Mutating a nanobody against a bacterial ribonuclease HI family protein

Target sequence: MSPNKTIKVHTDGASRGNPGDAAIGIAVYDEYGNTIATYNEYIGKQTNNYSEYSALVKSLELLHNVEINYDKIEFYSDSELMVNQLTGKYIIRNERLRDLSLKFKEEIRILGKPFEIFHVSREDNKDADKLANEALNEVLKPKK

Starting nanobody, numbered sequentially rather than by an antibody scheme: EVQLVESGGGLVQAGGSLRLSCVASGIKFSDDFVAWYRQPPGNERDWVATIFGNLRIYADSVKGRFTVSRDNAKNTLYLQMNSLEPEDTATYYCWDEEHFIWGQGTLVTVSS

Every structure and binding effect here is predicted by a model, not measured.

1. Nanobody F100, in CDR3, packs against target I91 and R98. What does F100R do?

Result: Predicted affinity holds steady, and the starting design remains the incumbent, the best so far. Arginine forms a salt bridge with target E95 but sits near the positive R98, and packing on I91 is reduced. These effects may cancel.

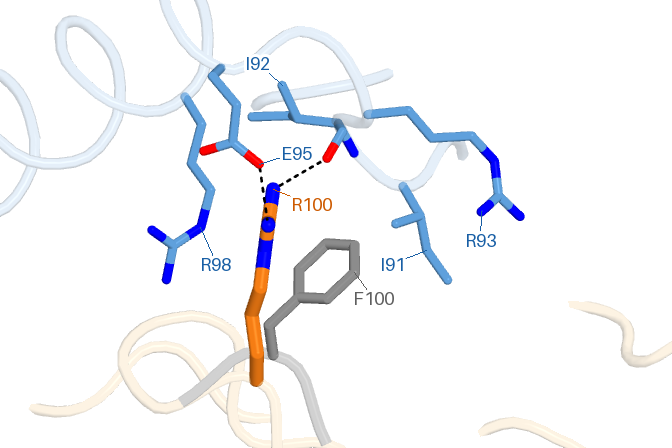
F100R near target I91, E95 and R98, with the old side chain gray, the new one orange and target residues blue. Throughout, dashed lines are the polar contacts of just the one model drawn; some don't hold up in repeat predictions, and the text doesn't count them.

2. Nanobody F52, in CDR2, rests on target K105, I108 and F115. How does F52S fare?

Result: The design is far less likely to bind, by the model, and is dropped. No reliable pose emerges. Small, polar serine probably cannot replace the ring on this largely nonpolar patch.

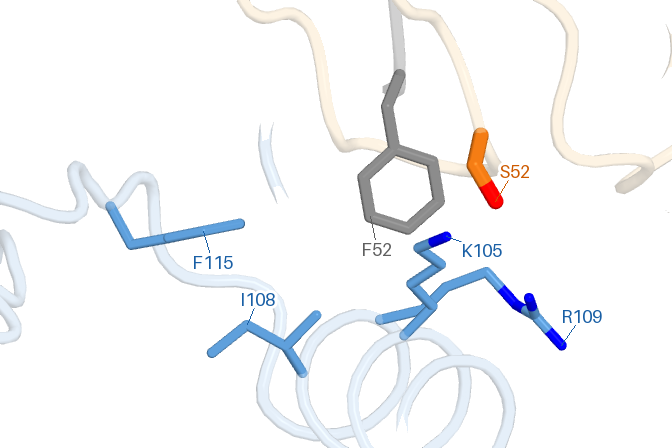
F52S beside target K105, I108 and F115.

3. Nanobody F33, in CDR1, touches target L86, T87, G88 and K105. What follows from F33W?

Result: Predicted affinity decreases, so F33 stays. Tryptophan hydrogen-bonds to the target's L86 backbone and reaches F115, but leaves T87 and G88. The larger ring may fit less well.

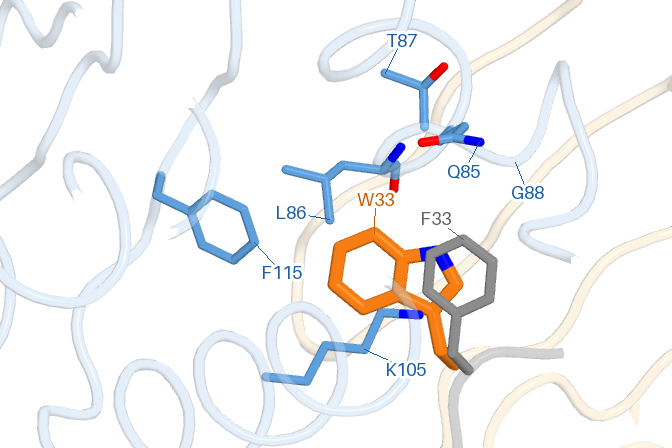
F33W among target L86, T87, G88, K105 and F115.

4. Nanobody F52 and its CDR2 neighbor L55 both contact target F115. What happens with F52V+L55G?

Result: Predicted affinity falls sharply, with no dependable pose, and the pair is discarded. Both mutations remove nonpolar bulk. Given step 2, losing the ring could be enough, though neither is tested alone.

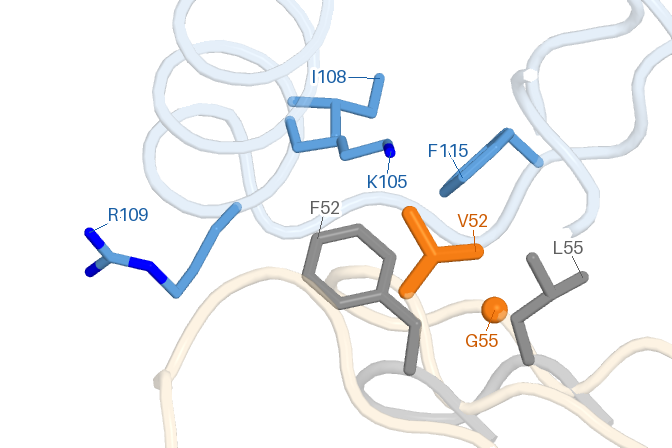
F52V+L55G facing target K105, I108 and F115.

5. Nanobody E98, in CDR3, makes a backbone hydrogen bond with target R98. What is the effect of E98Q?

Result: The model sees essentially no difference, and the incumbent stands. Glutamine only grazes target R98 and L102, suggesting that neither the charge nor that bond is essential.

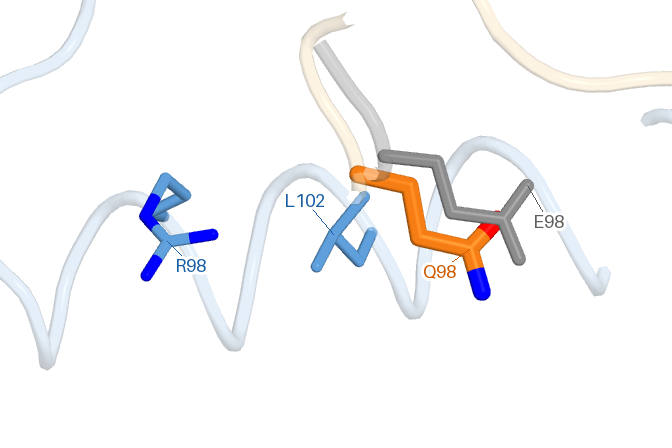
E98Q next to target R98 and L102.

6. Nanobody F33 lies against the target's L86 to G88 stretch and K105. How does F33H compare?

Result: This variant is less likely to bind, by the model, and is set aside. Its pose is uncertain, but histidine may be too polar to replace phenylalanine here.

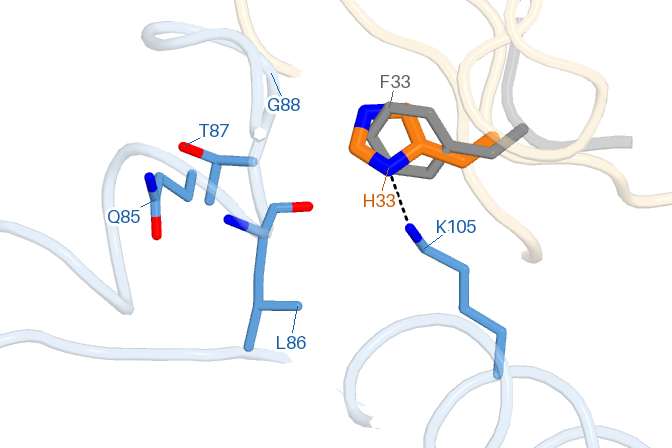
F33H near target L86, T87, G88 and K105.

7. What does F100L do to the nanobody's packing on target I91 and R98, and to predicted affinity?

Result: Predicted affinity barely moves, so F100 stays. Leucine touches only R98, while nanobody E98 trades its backbone bond for a salt bridge with target R109. The ring seems dispensable.

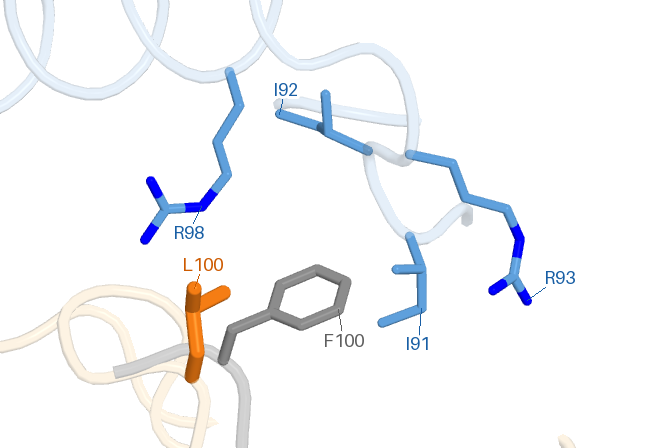
F100L beside target I91 and R98.

8. F33R puts a positive charge where the nanobody's ring meets target L86 to G88 and K105. What is the outcome?

Result: Predicted affinity decreases, and the mutation is not kept. The model finds no convincing pose. Arginine may be poorly suited to a packing site beside the positive K105.

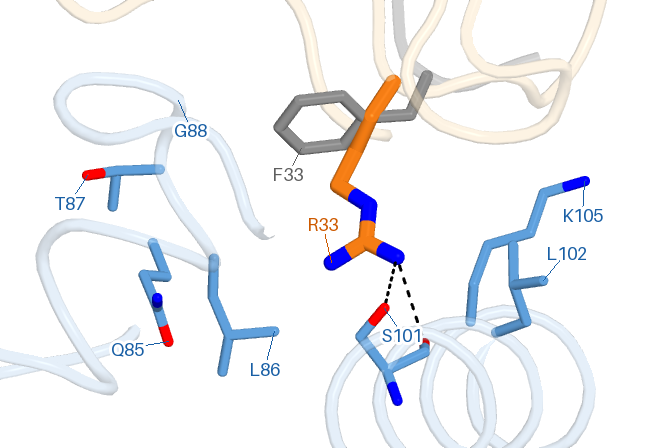
F33R near target L86, T87, G88 and K105.

9. Nanobody D31, in CDR1, forms a salt bridge with target R109, while F52 covers K105, I108 and F115. What does D31L+F52Y do?

Result: By the model, binding becomes much less likely, and both are dropped. With no trustworthy pose, the lost charge and the added hydroxyl cannot be weighed separately.

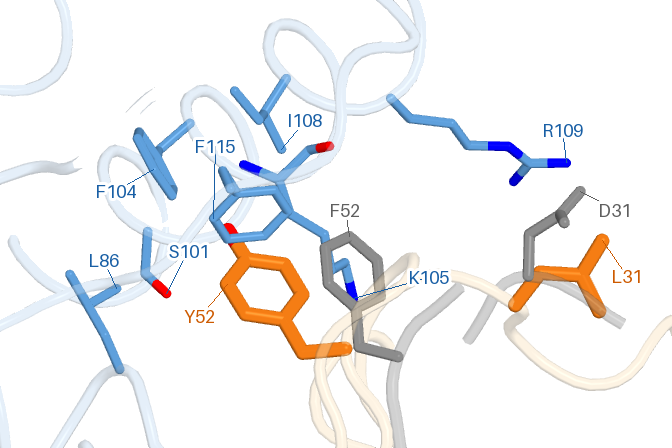
D31L+F52Y around target K105, I108, R109 and F115.

10. Nanobody D31 pairs with target R109, and nanobody E98 bonds to target R98. How does D31Y+E98L fare?

Result: Predicted affinity is about the same, leaving the incumbent in place. Tyrosine makes no lasting contact and leucine packs on target L102. Nanobody D32 now touches R109, perhaps compensating, so neither replaced acid appears indispensable.

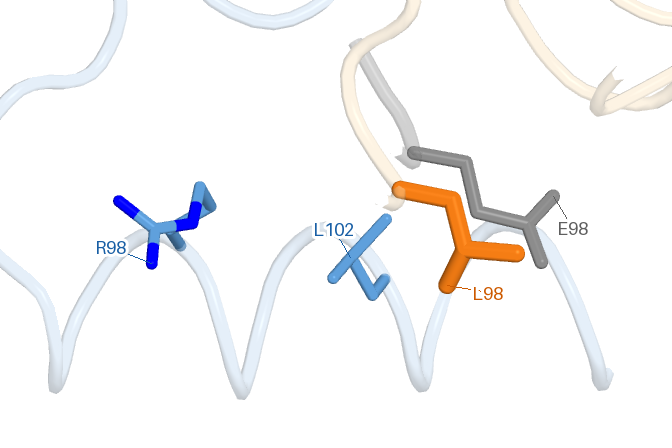
E98L with target R98 and L102.

11. Nanobody F33 and I57, in CDR2, both touch target T87, and F33 also meets L86, G88 and K105. What comes of F33L+I57W?

Result: Predicted affinity increases, and this becomes the incumbent. Leucine packs on target T87 and K105, tryptophan on T87, and nanobody E97 gains packing on target L102 and K105. A smaller residue at 33 may let the surfaces settle together, but neither mutation can be credited alone.

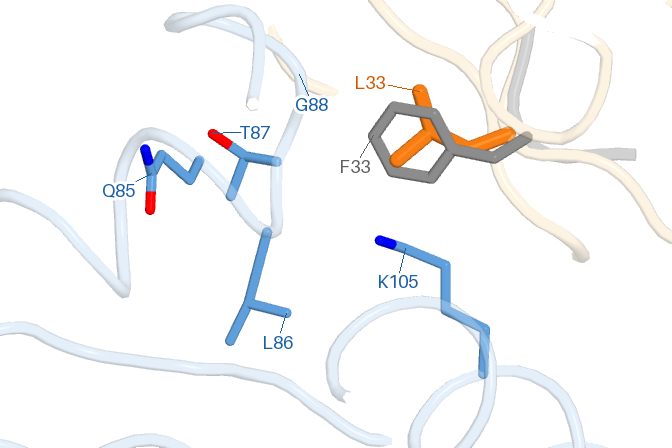
F33L among target L86, T87, G88 and K105.

12. Nanobody L33 contacts target T87 and K105, and F100 now touches only I91. What does L33Y+F100L do?

Result: There is a large drop in predicted affinity, no reliable pose, and no change of incumbent. F100L was neutral earlier, so the bulky, polar-tipped tyrosine is the likelier cause.

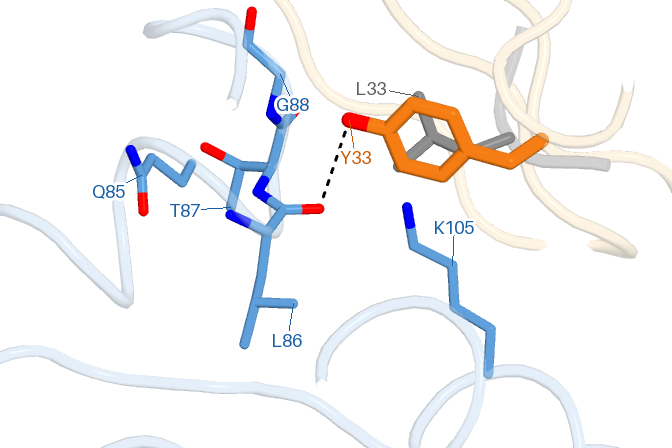
L33Y near target T87, G88 and K105.

13. Nanobody D31 still pairs with target R109, and L33 rests on T87 and K105. How does D31R+L33I compare?

Result: The design is much less likely to bind, by the model, and is discarded without a credible pose. Arginine could repel R109, or isoleucine's branching near the backbone could spoil the fit.

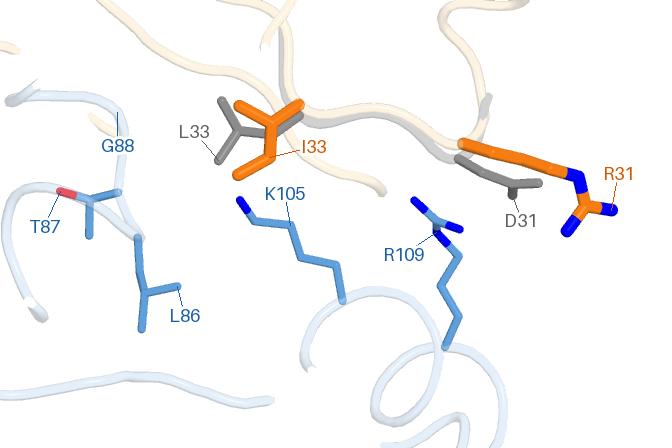
D31R+L33I facing target T87, K105 and R109.

14. With nanobody F100 touching only target I91, what does F100R do in this incumbent?

Result: Again predicted affinity is level, and F100 stays. Arginine bridges to target E95 and packs near the like-charged R98, while nanobody D31 swaps its R109 salt bridge for a backbone hydrogen bond. Position 100 appears tolerant.

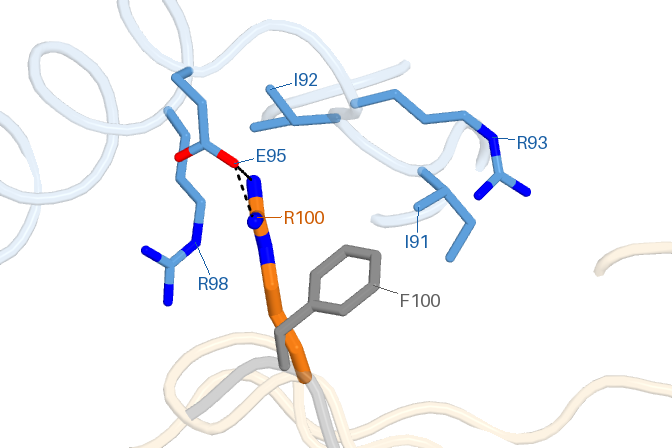
F100R beside target I91, E95 and R98.

15. Nanobody L55 packs on target F115. What follows from L55A?

Result: The variant is more likely to bind, by the model, and becomes the incumbent. Alanine still touches F115, and nanobody W57 now reaches it too, although D31 loses its salt bridge. Trimming leucine plausibly makes room for tryptophan.

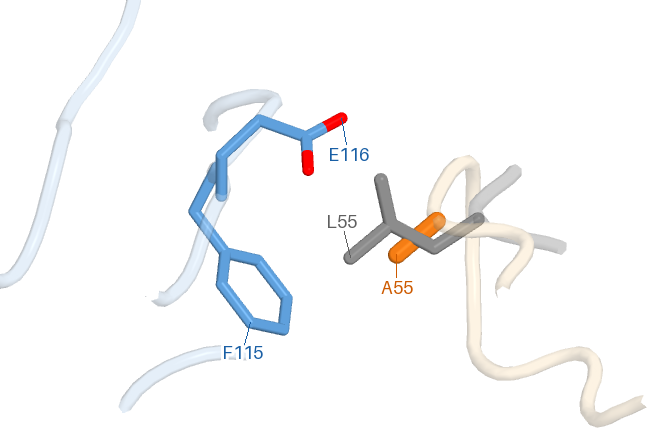
L55A next to target F115 and E116.

16. Nanobody G53, in CDR2, has no persistent target contact. What is the effect of G53L?

Result: Predicted affinity increases, and G53L is carried forward. Leucine packs on target I108 and R109, and nanobody E98 gains a salt bridge with R109. The new side chain probably extends the nonpolar contact around F52.

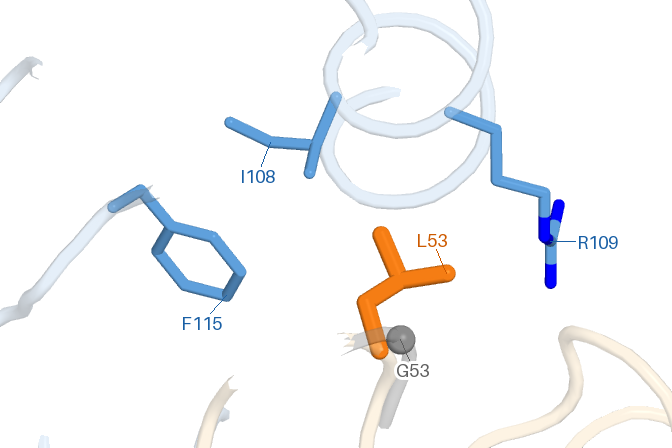
G53L with target I108, R109 and F115.

17. Nanobody F52 still lies on target K105, I108 and F115. What does F52Y do alone?

Result: Predicted affinity decreases, so F52 is retained. Tyrosine keeps those contacts and hydrogen-bonds to the K105 backbone, but nanobody D31 and E98 lose their bonds to target R109. Accommodating the hydroxyl may shift the nanobody, which could also bear on step 9.

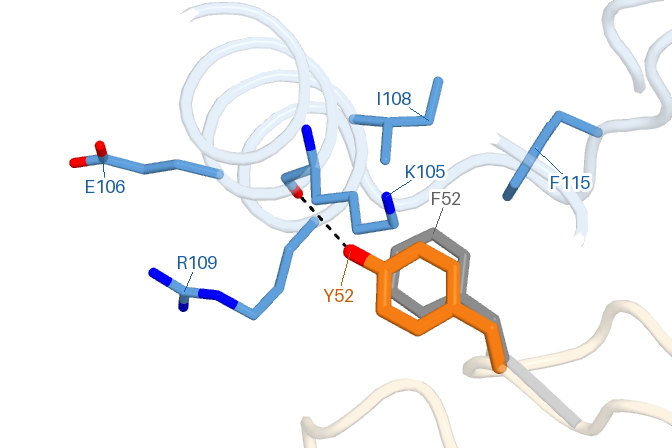
F52Y against target K105, I108 and F115.

18. Nanobody L33 touches target T87 and K105, and W57 spans T87 and F115. How does L33R+W57L fare?

Result: Predicted affinity decreases steeply, and the incumbent stands. Arginine hydrogen-bonds to the target's Q85 and L86 backbone but leaves T87 and K105, while leucine keeps T87 and loses F115. The new bonds apparently cannot repay the lost packing, though either mutation could be responsible.

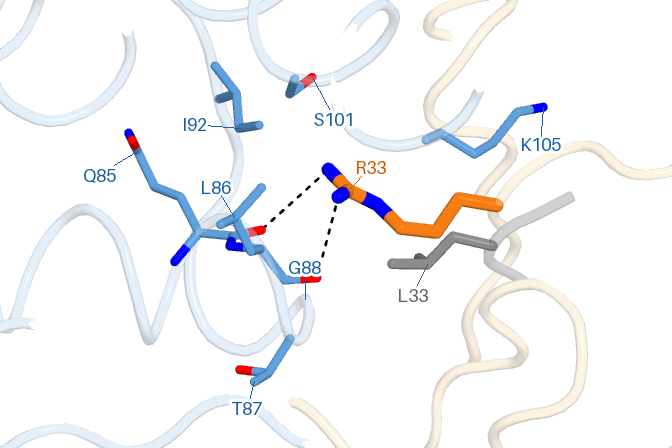
L33R near target Q85, L86, T87 and K105.

The best design comes from step 16 and carries F33L+G53L+L55A+I57W. By the model, it is far more likely to bind than the start.

Final sequence: EVQLVESGGGLVQAGGSLRLSCVASGIKFSDDLVAWYRQPPGNERDWVATIFLNARWYADSVKGRFTVSRDNAKNTLYLQMNSLEPEDTATYYCWDEEHFIWGQGTLVTVSS

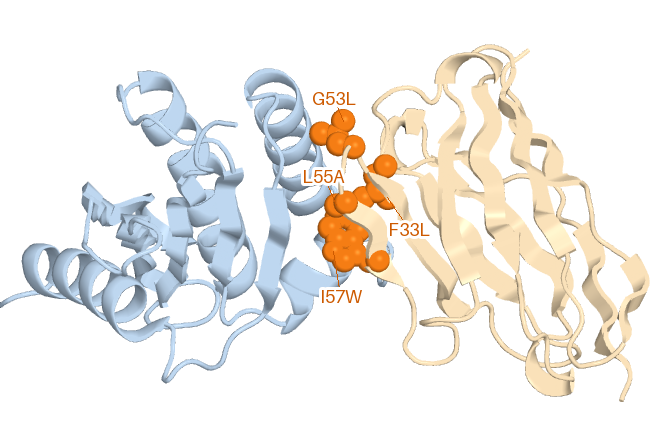
The final complex, with the target pale blue, the nanobody pale orange and side chains that differ from the start as orange spheres.

The predictions favor nonpolar coverage of target T87, K105, I108 and F115. On the nanobody, that means phenylalanine at 52, leucine at 53, and small alanine at 55 alongside tryptophan at 57. Leucine is favored at 33, though it was only tested together with W57.

Nanobody Y37, W47, T50, W95 and W102 hold the target's T87 to I91 stretch, and E97 forms a salt bridge with target K105. None was mutated, so their importance is inferred from contacts alone. Nanobody positions 98 and 100 tolerate the substitutions tried, while results at 31 are mixed and always involve a second mutation.

The predictions argue against shrinking F52 or adding a hydroxyl to it, against larger, polar or positive residues at 33, and against trading close packing for an extra hydrogen bond.